The target was a DUF952 domain-containing protein from Alphaproteobacteria.

Target sequence: MTAVFKILSLDDWADARRAGVVAPAPIDVKDGCIHLSAEDQVLETARLHFAGRDDLVAVEFAAEDFGDALKWEASRGGALFPHLYAPLPASKAIRARRLSRRISGRYELGEVVS

Starting binder sequence: MKKKLSAEELARFILRIEGEKELRRAYRSFRRQLRRKPPPGRGAAYKNMSFEEFVVAMGRLYAPAFQ

Modelled complex:
Amino acid sequence: MTAVFKILSLDDWADARRAGVVAPAPIDVKDGCIHLSAEDQVLETARLHFAGRDDLVAVEFAAEDFGDALKWEASRGGALFPHLYAPLPASKAIRARRLSRRISGRYELGEVVS
Amino acid sequence: MKKKLSAEELARFILRIEGEKELRRAYRSFRRQLRRKPPPGRGAAYKNMSFEEFVVAMGRLYAPAFQ
């Protein structure tokens, strides 16, 4: 199983669970795909794009659950990132973990919250 | 070979499957995210996106899975 992650606020994850689907972020709408992160990408994504926020979760999914709709495509720095060309159902979430900031400001994966 | 579905056709399909109440909640989440961090370039266009336009945008995201 290959883990992929969506970074959301606690409020956006709560909305996703009630809606049954993770709302596309504005960048997902702009680029035409849902942006996800691999396990070794999620903390840097949080640092680069979510800096300073204390209300974040990383929601884990299995890449295998999406088949050919999940594509590994070049993005920042030339690395391959998982892009999803399909709905992201909240029910496929394996777990959601808090993204905790250390005193240094660096993110780490923290406690399971759902 | 099946014809490619339009975004509007996919929007109607998505509304039927997911339900309007559920999609309005997803739209609320999208709007909150937009207020926090507009995408580069066309941020003003997204600020005026109606619920109906949002559902069409979701159809565009999902089109490859249904083609």
């Amino acid at each position: 199983m290959t883990a992929v992650f969506k970074i959301l606020s606690l409020d956006d994850w709560a909305d996703a669970r009630r809606a049954g689907v993770v709302a596309p972020a504005p960048i997902d709408v702009k680029d035409g795909c849902i942006h996800l992160s691999a396990e070794d990408q999620v903390l840097e994504t949080a640092r680069l794009h979510f800096a300073g926020r204390d209300d974040l979760v990383a929601v884990e999914f299995a890449a295998e659950d999406f088949g050919d709709a999940l594509k590994w495509e070049a993005s920042r720095g030339g690395a391959l990132f998982p892009h999803l060309y399909a709905p992201l159902p909240a029910s496929k979430a394996i777990r959601a973990r808090r993204l905790s900031r250390r005193i240094s400001g660096r993110y780490e994966l923290g406690e399971v919250v759902s | 070979m099946k014809k490619k579905l339009s975004a509007e056709e996919l929007a109607r399909f998505i509304l039927r499957i997911e339900g309007e109440k559920e999609l309005r909640r997803a739209y609320r989440s999208f709007r909150r995210q937009l207020r926090r961090k507009p995408p580069p370039g066309r941020g003003a266009a997204y600020k005026n996106m109606s619920f109906e336009e949002f559902v069409v945008a979701m159809g565009r995201l999902y089109a490859p899975a249904f083609q």

All structures and binding effects described here were predicted by computation, and none was measured.

## Round 1

The binder received E22->D, F30->L and R36->K. E22 had touched target A19, F30 had covered target A25, P26 and V29, and R36 had formed a salt bridge with target D12 beside target R53. Predicted affinity fell sharply. No reliable binding mode emerged, so the responsible substitution could not be identified.

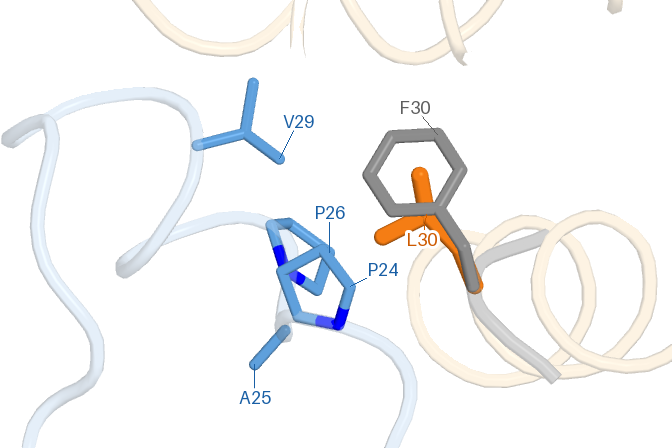
F30->L overlaid on the earlier pose near target P24, A25, P26 and V29, with the old side chain gray, the new one orange and target residues blue. These views use one predicted model apiece and draw its polar contacts as dashes; a bond that most other predictions lack is treated as absent in the text.

## Round 2

A26->T, L34->V and Y46->F altered residues resting on target A23, P26 and the V29/K30 pair, respectively. The variant ranked far worse. It could not be placed with confidence, although the two β-branched side chains may have strained binder helix 2.

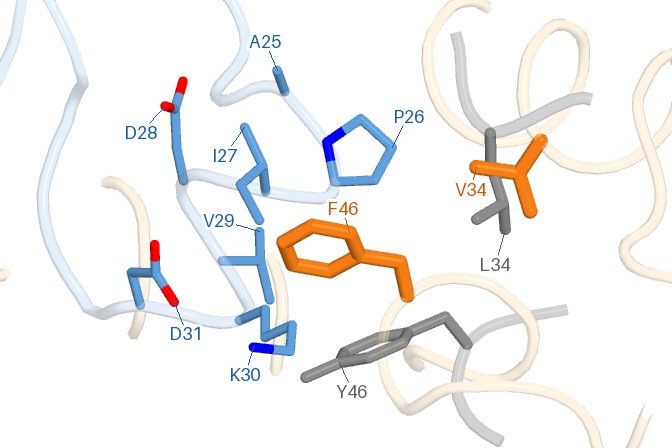
Y46->F and L34->V overlaid on the earlier pose beside target A25 through D31.

## Round 3

R25->I was paired with R42->S. R25 had lain against target D15, R18 and A19, forming a salt bridge with D15, while binder loop residue R42 had no lasting contact. Predicted affinity rose, and both substitutions were carried forward. I25 kept the same neighbors, S42 stayed free, and binder L61 gained target D28 and I34. Removing a positive charge beside target R18 plausibly outweighed the lost salt bridge, though neither substitution was tested alone.

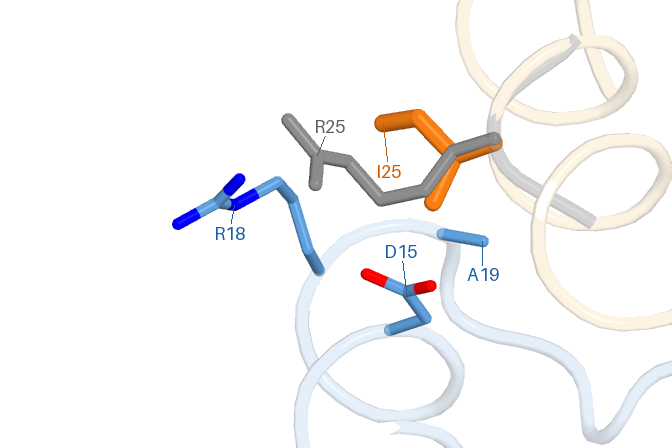
R25->I beside target D15, R18 and A19.

## Round 4

This round combined E22->L, I25->F and L61->A. E22 had contacted target A19, I25 target D15, R18 and A19, and L61 target P24, D28 and G32 through I34. The modelled interface deteriorated greatly. A61 reached only target G32, L22 merely grazed the surface, and F25 shifted toward target V21 and A23. Binder R28 and S29 also lost polar bonds. An underfilled site at position 61 and a displaced helix 2 could both have contributed.

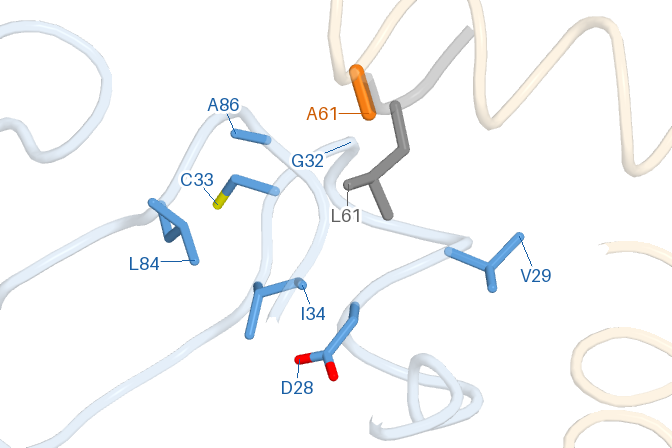
L61->A near target D28, V29, G32, C33 and I34.

## Round 5

The substitutions were S29->Y, L61->S and Y62->F. S29 had hydrogen-bonded to target D12, L61 had filled the site around target G32, and Y62 had leaned on target A86 and P87. The set was predicted to be severely damaging. Without a dependable pose, crowding by tyrosine and lost leucine packing remained only possible explanations.

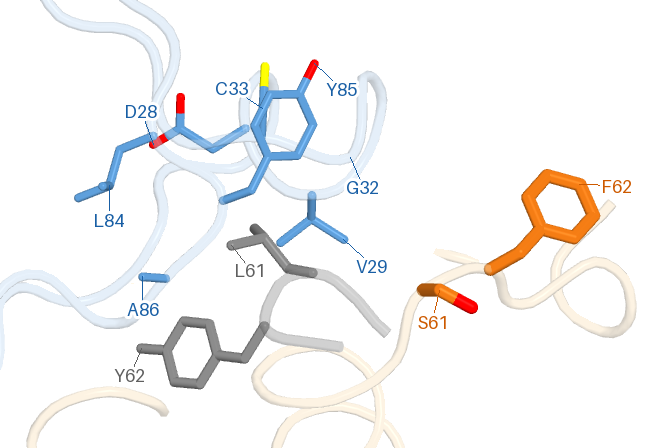
L61->S and Y62->F overlaid on the earlier pose near target G32, C33, Y85 and A86.

## Round 6

F30->L and F66->Y replaced one ring lying over target A25, P26 and V29 and another against target P87. Predicted affinity decreased steeply, and the binder's placement became uncertain. As in round 1, the loss accompanied F30->L, suggesting that this nonpolar patch favors a broad aromatic face, although the substitution was never isolated.

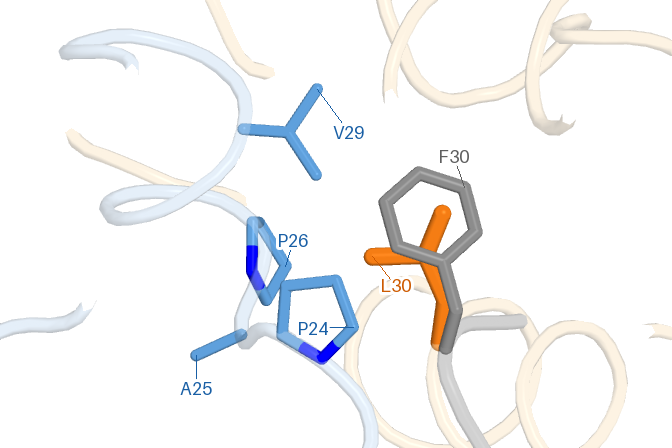
F30->L beside target P24, A25, P26 and V29.

## Round 7

E22->S, L61->M and Y62->F were introduced together. E22 had touched target A19, L61 the site around target G32, and Y62 target A86 and P87. The modelled interface improved, making this the best design so far. S22 hydrogen-bonded to the backbone of target A19, M61 exchanged target I34 for V29, and F62 took up target I34. Binder Y46 gained a hydrogen bond to the target P26 backbone. The added bonds and redistributed nonpolar packing may have shared the credit.

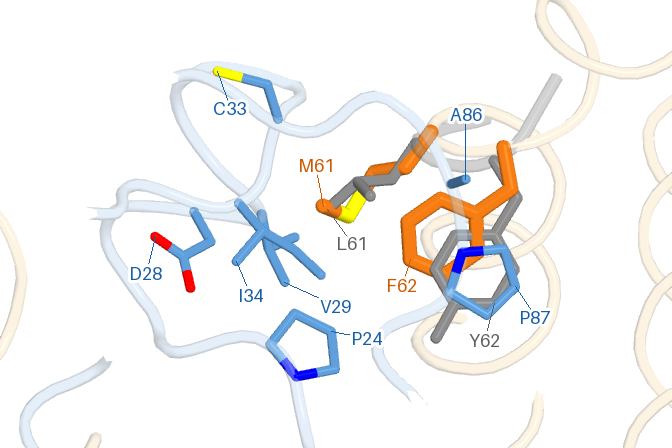
L61->M and Y62->F among target P24, V29, C33, I34, A86 and P87.

## Round 8

E18->F, L34->V and S50->T came next. E18 had touched target V21 and L34 target P26, whereas binder S50 lay in a loop off the interface. The combination was predicted to be tolerated, without gain, and was not kept. F18 added target P87 and V34 still reached target P26, but binder Y46 lost its hydrogen bond to that proline, so the effects may have cancelled.

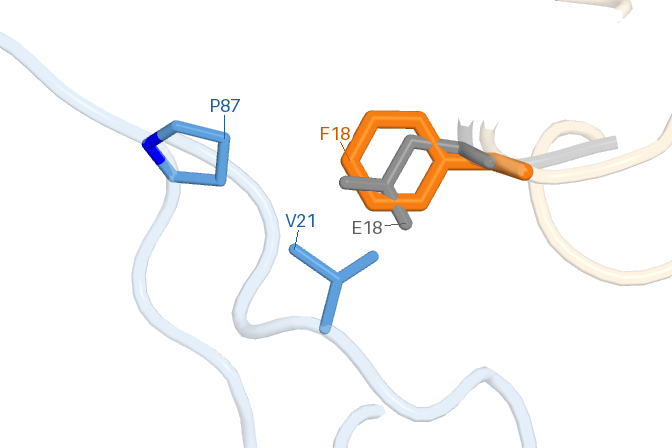
E18->F with target V21 and P87.

## Round 9

L23->M changed a residue without stable target contact, and A26->T one facing target A23. The variant ranked worse. Contacts at both positions were unchanged and did not explain the decline.

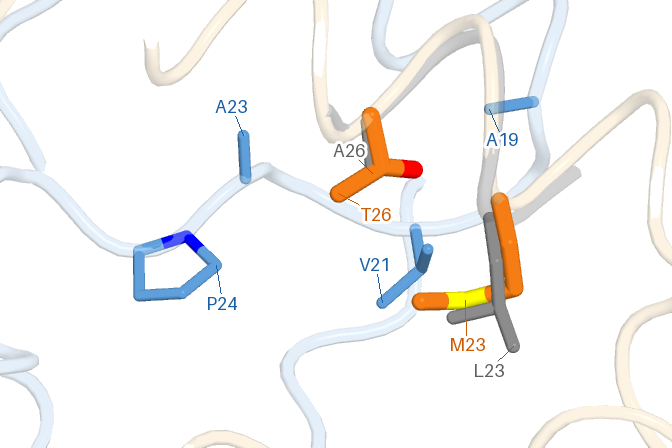
A26->T and L23->M near target A19, V21, A23 and P24.

## Round 10

Binder helix 1 received I17->M and E18->F, where only E18 had steadily touched the target, at V21. Predicted affinity held about level, and neither was retained. F18 again reached target P87, which M17 only brushed. Extra nonpolar surface here apparently offered little.

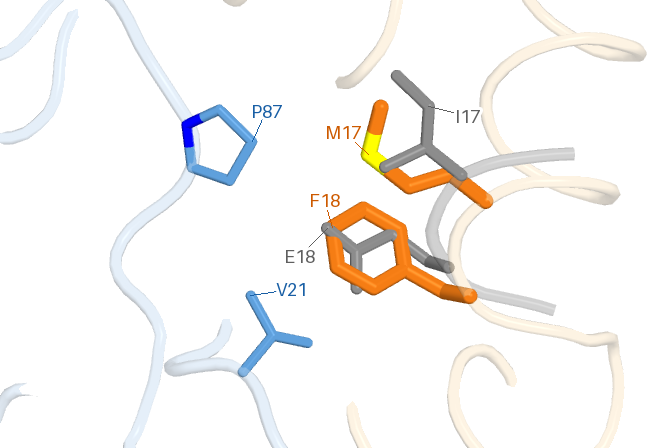
E18->F and I17->M beside target V21 and P87.

## Round 11

K2->L accompanied E18->F and A26->T. K2 had no regular partner, E18 had met target V21, and A26 target A23. The ranking scarcely moved, leaving the best design so far in place. F18 added target P87, and T26 kept target A23. Threonine could evidently be accommodated, hinting that L23->M contributed to the decline in round 9.

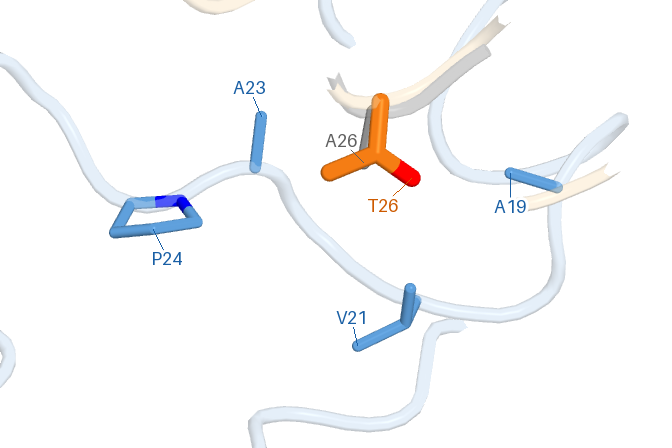
A26->T near target A19, V21, A23 and P24.

## Round 12

E18->W, A26->F and M61->S replaced residues contacting target V21, A23 and the site around G32, respectively. Predicted affinity decreased. Both rings spread onto target P24, but S61 held only target V29, hydrogen-bonding to its backbone, and binder S22 left target A19. The rings may have shifted the binder while serine left methionine's site underfilled.

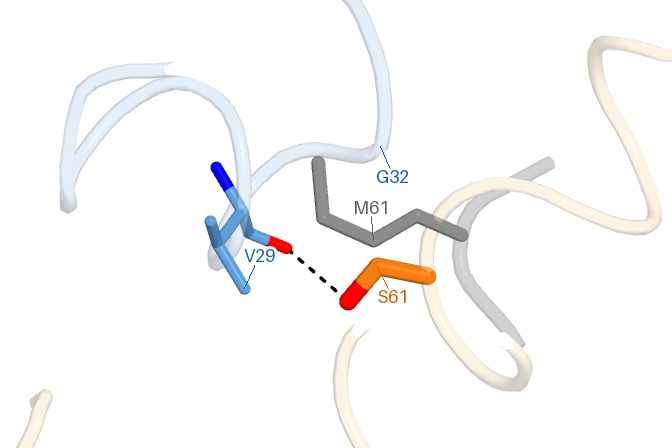
M61->S near target V29 and G32, with the earlier binder overlaid on the new pose.

## Round 13

K37->S was combined with the reversion F62->Y. K37 had hydrogen-bonded to the target H49 backbone, and F62 had rested on target I34, A86 and P87. The pair was predicted to be damaging. Y62 kept those neighbors, whereas S37 no longer reached the target. The lost hydrogen bond was a likely cause, although a cost from tyrosine's hydroxyl could not be excluded.

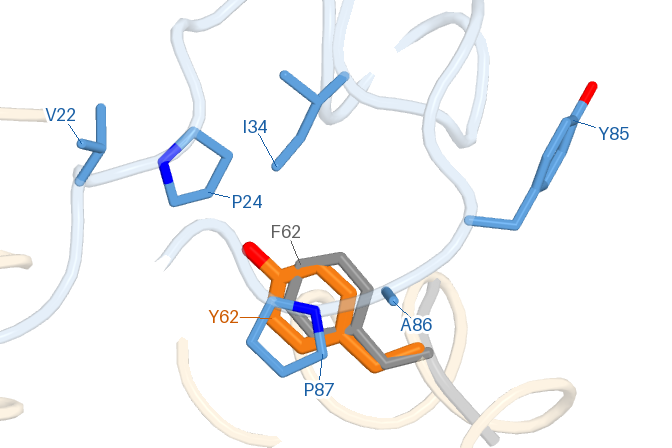
F62->Y among target I34, Y85, A86 and P87.

## Round 14

R32->G and Y46->L were tested together. R32 had touched target D11 and formed salt bridges with target D12 and D15. Y46 had lain on target V29 and K30 and hydrogen-bonded to the target backbone at P26 and K30. Predicted affinity was essentially unchanged, and the pair was not adopted. G32 made no contact and L46 kept only target V29, but binder R36 paired with target D12, perhaps compensating.

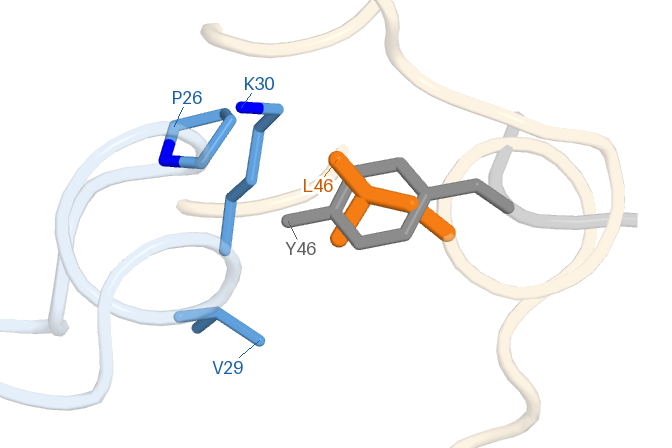
Y46->L beside target P26, V29 and K30.

## Round 15

Binder helix 2 received A26->H, R32->E and R36->K. A26 had faced target A23, R32 target D11, D12 and D15, and R36 target R53. The variant ranked much worse. H26 added target V21, E32 and K36 both disengaged, and binder I25 lost target D15 and R18. Since glycine had been tolerated at position 32, repulsion between glutamate and the target's aspartates was plausible, though the other substitutions may have contributed.

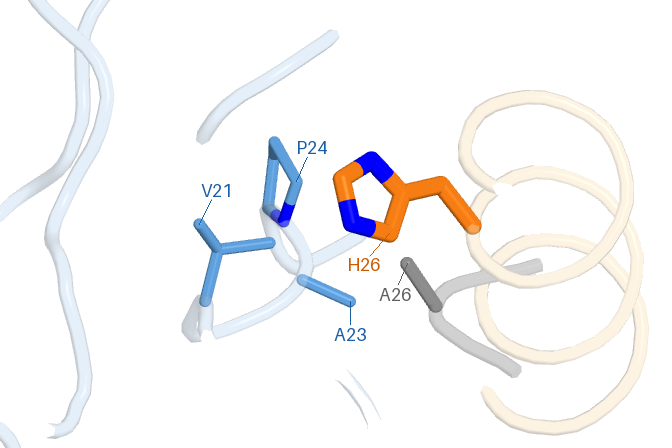
A26->H near target V21, A23 and P24.

## Round 16

M61->S and F62->V shortened adjacent side chains. M61 had contacted target P24, D28, V29, G32 and C33, and F62 target I34, A86 and P87. Predicted affinity fell substantially. S61 only skimmed the surface, and V62 lost target I34. As in rounds 4, 5 and 12, a small residue at position 61 accompanied a decline, suggesting a need for nonpolar bulk.

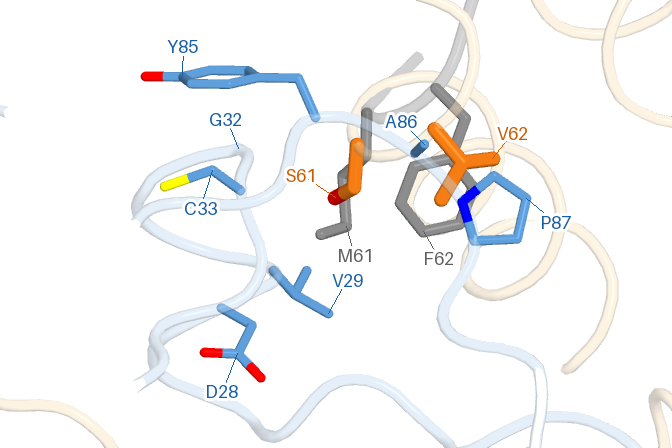
M61->S and F62->V near target D28, V29, G32, C33, A86 and P87.

## Round 17

The substitutions were S22->A, Q33->W and Y46->W. S22 had bonded to the target backbone at A19, and Y46 at P26 and K30, while Q33 had touched target D12, A25 and P26. The modelled interface deteriorated markedly. W33 reached target F50 and hydrogen-bonded to target D12, but A22 and W46 lacked the backbone bonds. Those losses, or the bulk of two tryptophans, may have outweighed the gains.

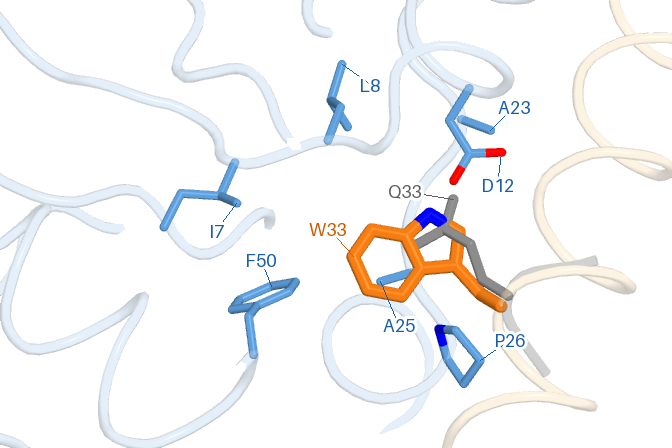
Q33->W among target D12, A25, P26 and F50.

## Round 18

F62->K and F66->L replaced two rings on target P87, the first also contacting target I34 and A86. The pair was predicted to be highly damaging. K62 retained only target P87, and L66 lost steady contact. A charged chain and a smaller aliphatic one probably covered this nonpolar patch poorly.

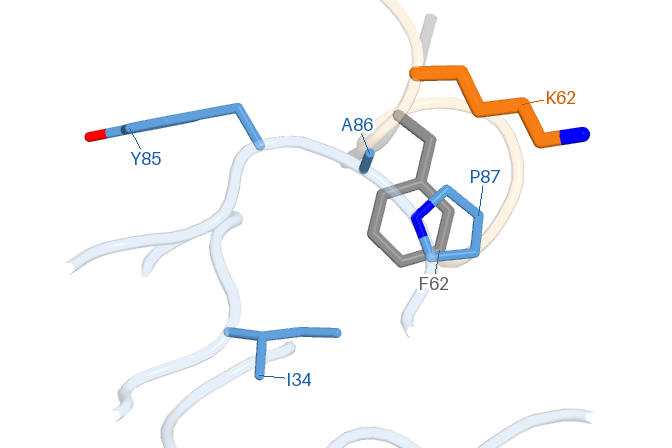
F62->K near target I34, Y85, A86 and P87.

## Final design and target preferences

The best design overall came from round 7 and ranked far better than the start. It carried E22->S, R25->I, R42->S, L61->M and Y62->F.

Final binder sequence: MKKKLSAEELARFILRIEGEKSLRIAYRSFRRQLRRKPPPGSGAAYKNMSFEEFVVAMGRMFAPAFQ

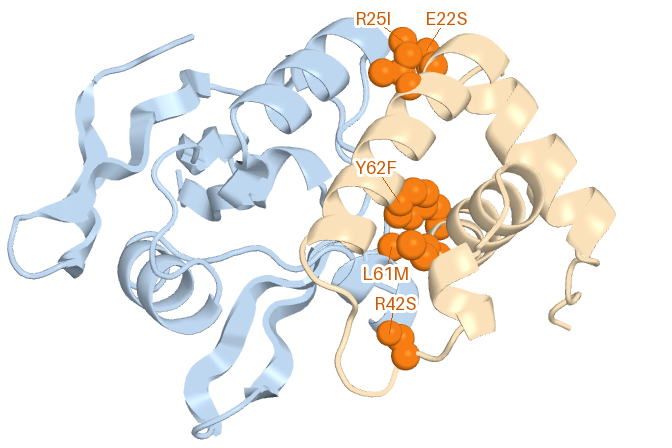
The final complex, with the target pale blue, the binder pale orange and the substituted side chains as orange spheres.

Because substitutions always came in groups, preferences at single positions remained inferences. On binder helix 4, the predictions favored a long nonpolar residue such as methionine at 61, against target P24, V29, G32 and C33, and phenylalanines at 62 and 66 around target P87. On helix 2, they favored serine at 22 for the target A19 backbone, uncharged isoleucine at 25 beside target R18, a small residue at 26, and phenylalanine at 30 over target P26. In the following loop, they favored lysine at 37 to reach the target H49 backbone.

Binder positions 18, 34 and 46 tolerated some variation, as did 32. The predictions disfavored designs with small residues at 61, lysine or valine at 62, leucine at 30, bulky rings at 26, 29 or 33, or a negative charge at 32 facing the target's aspartates.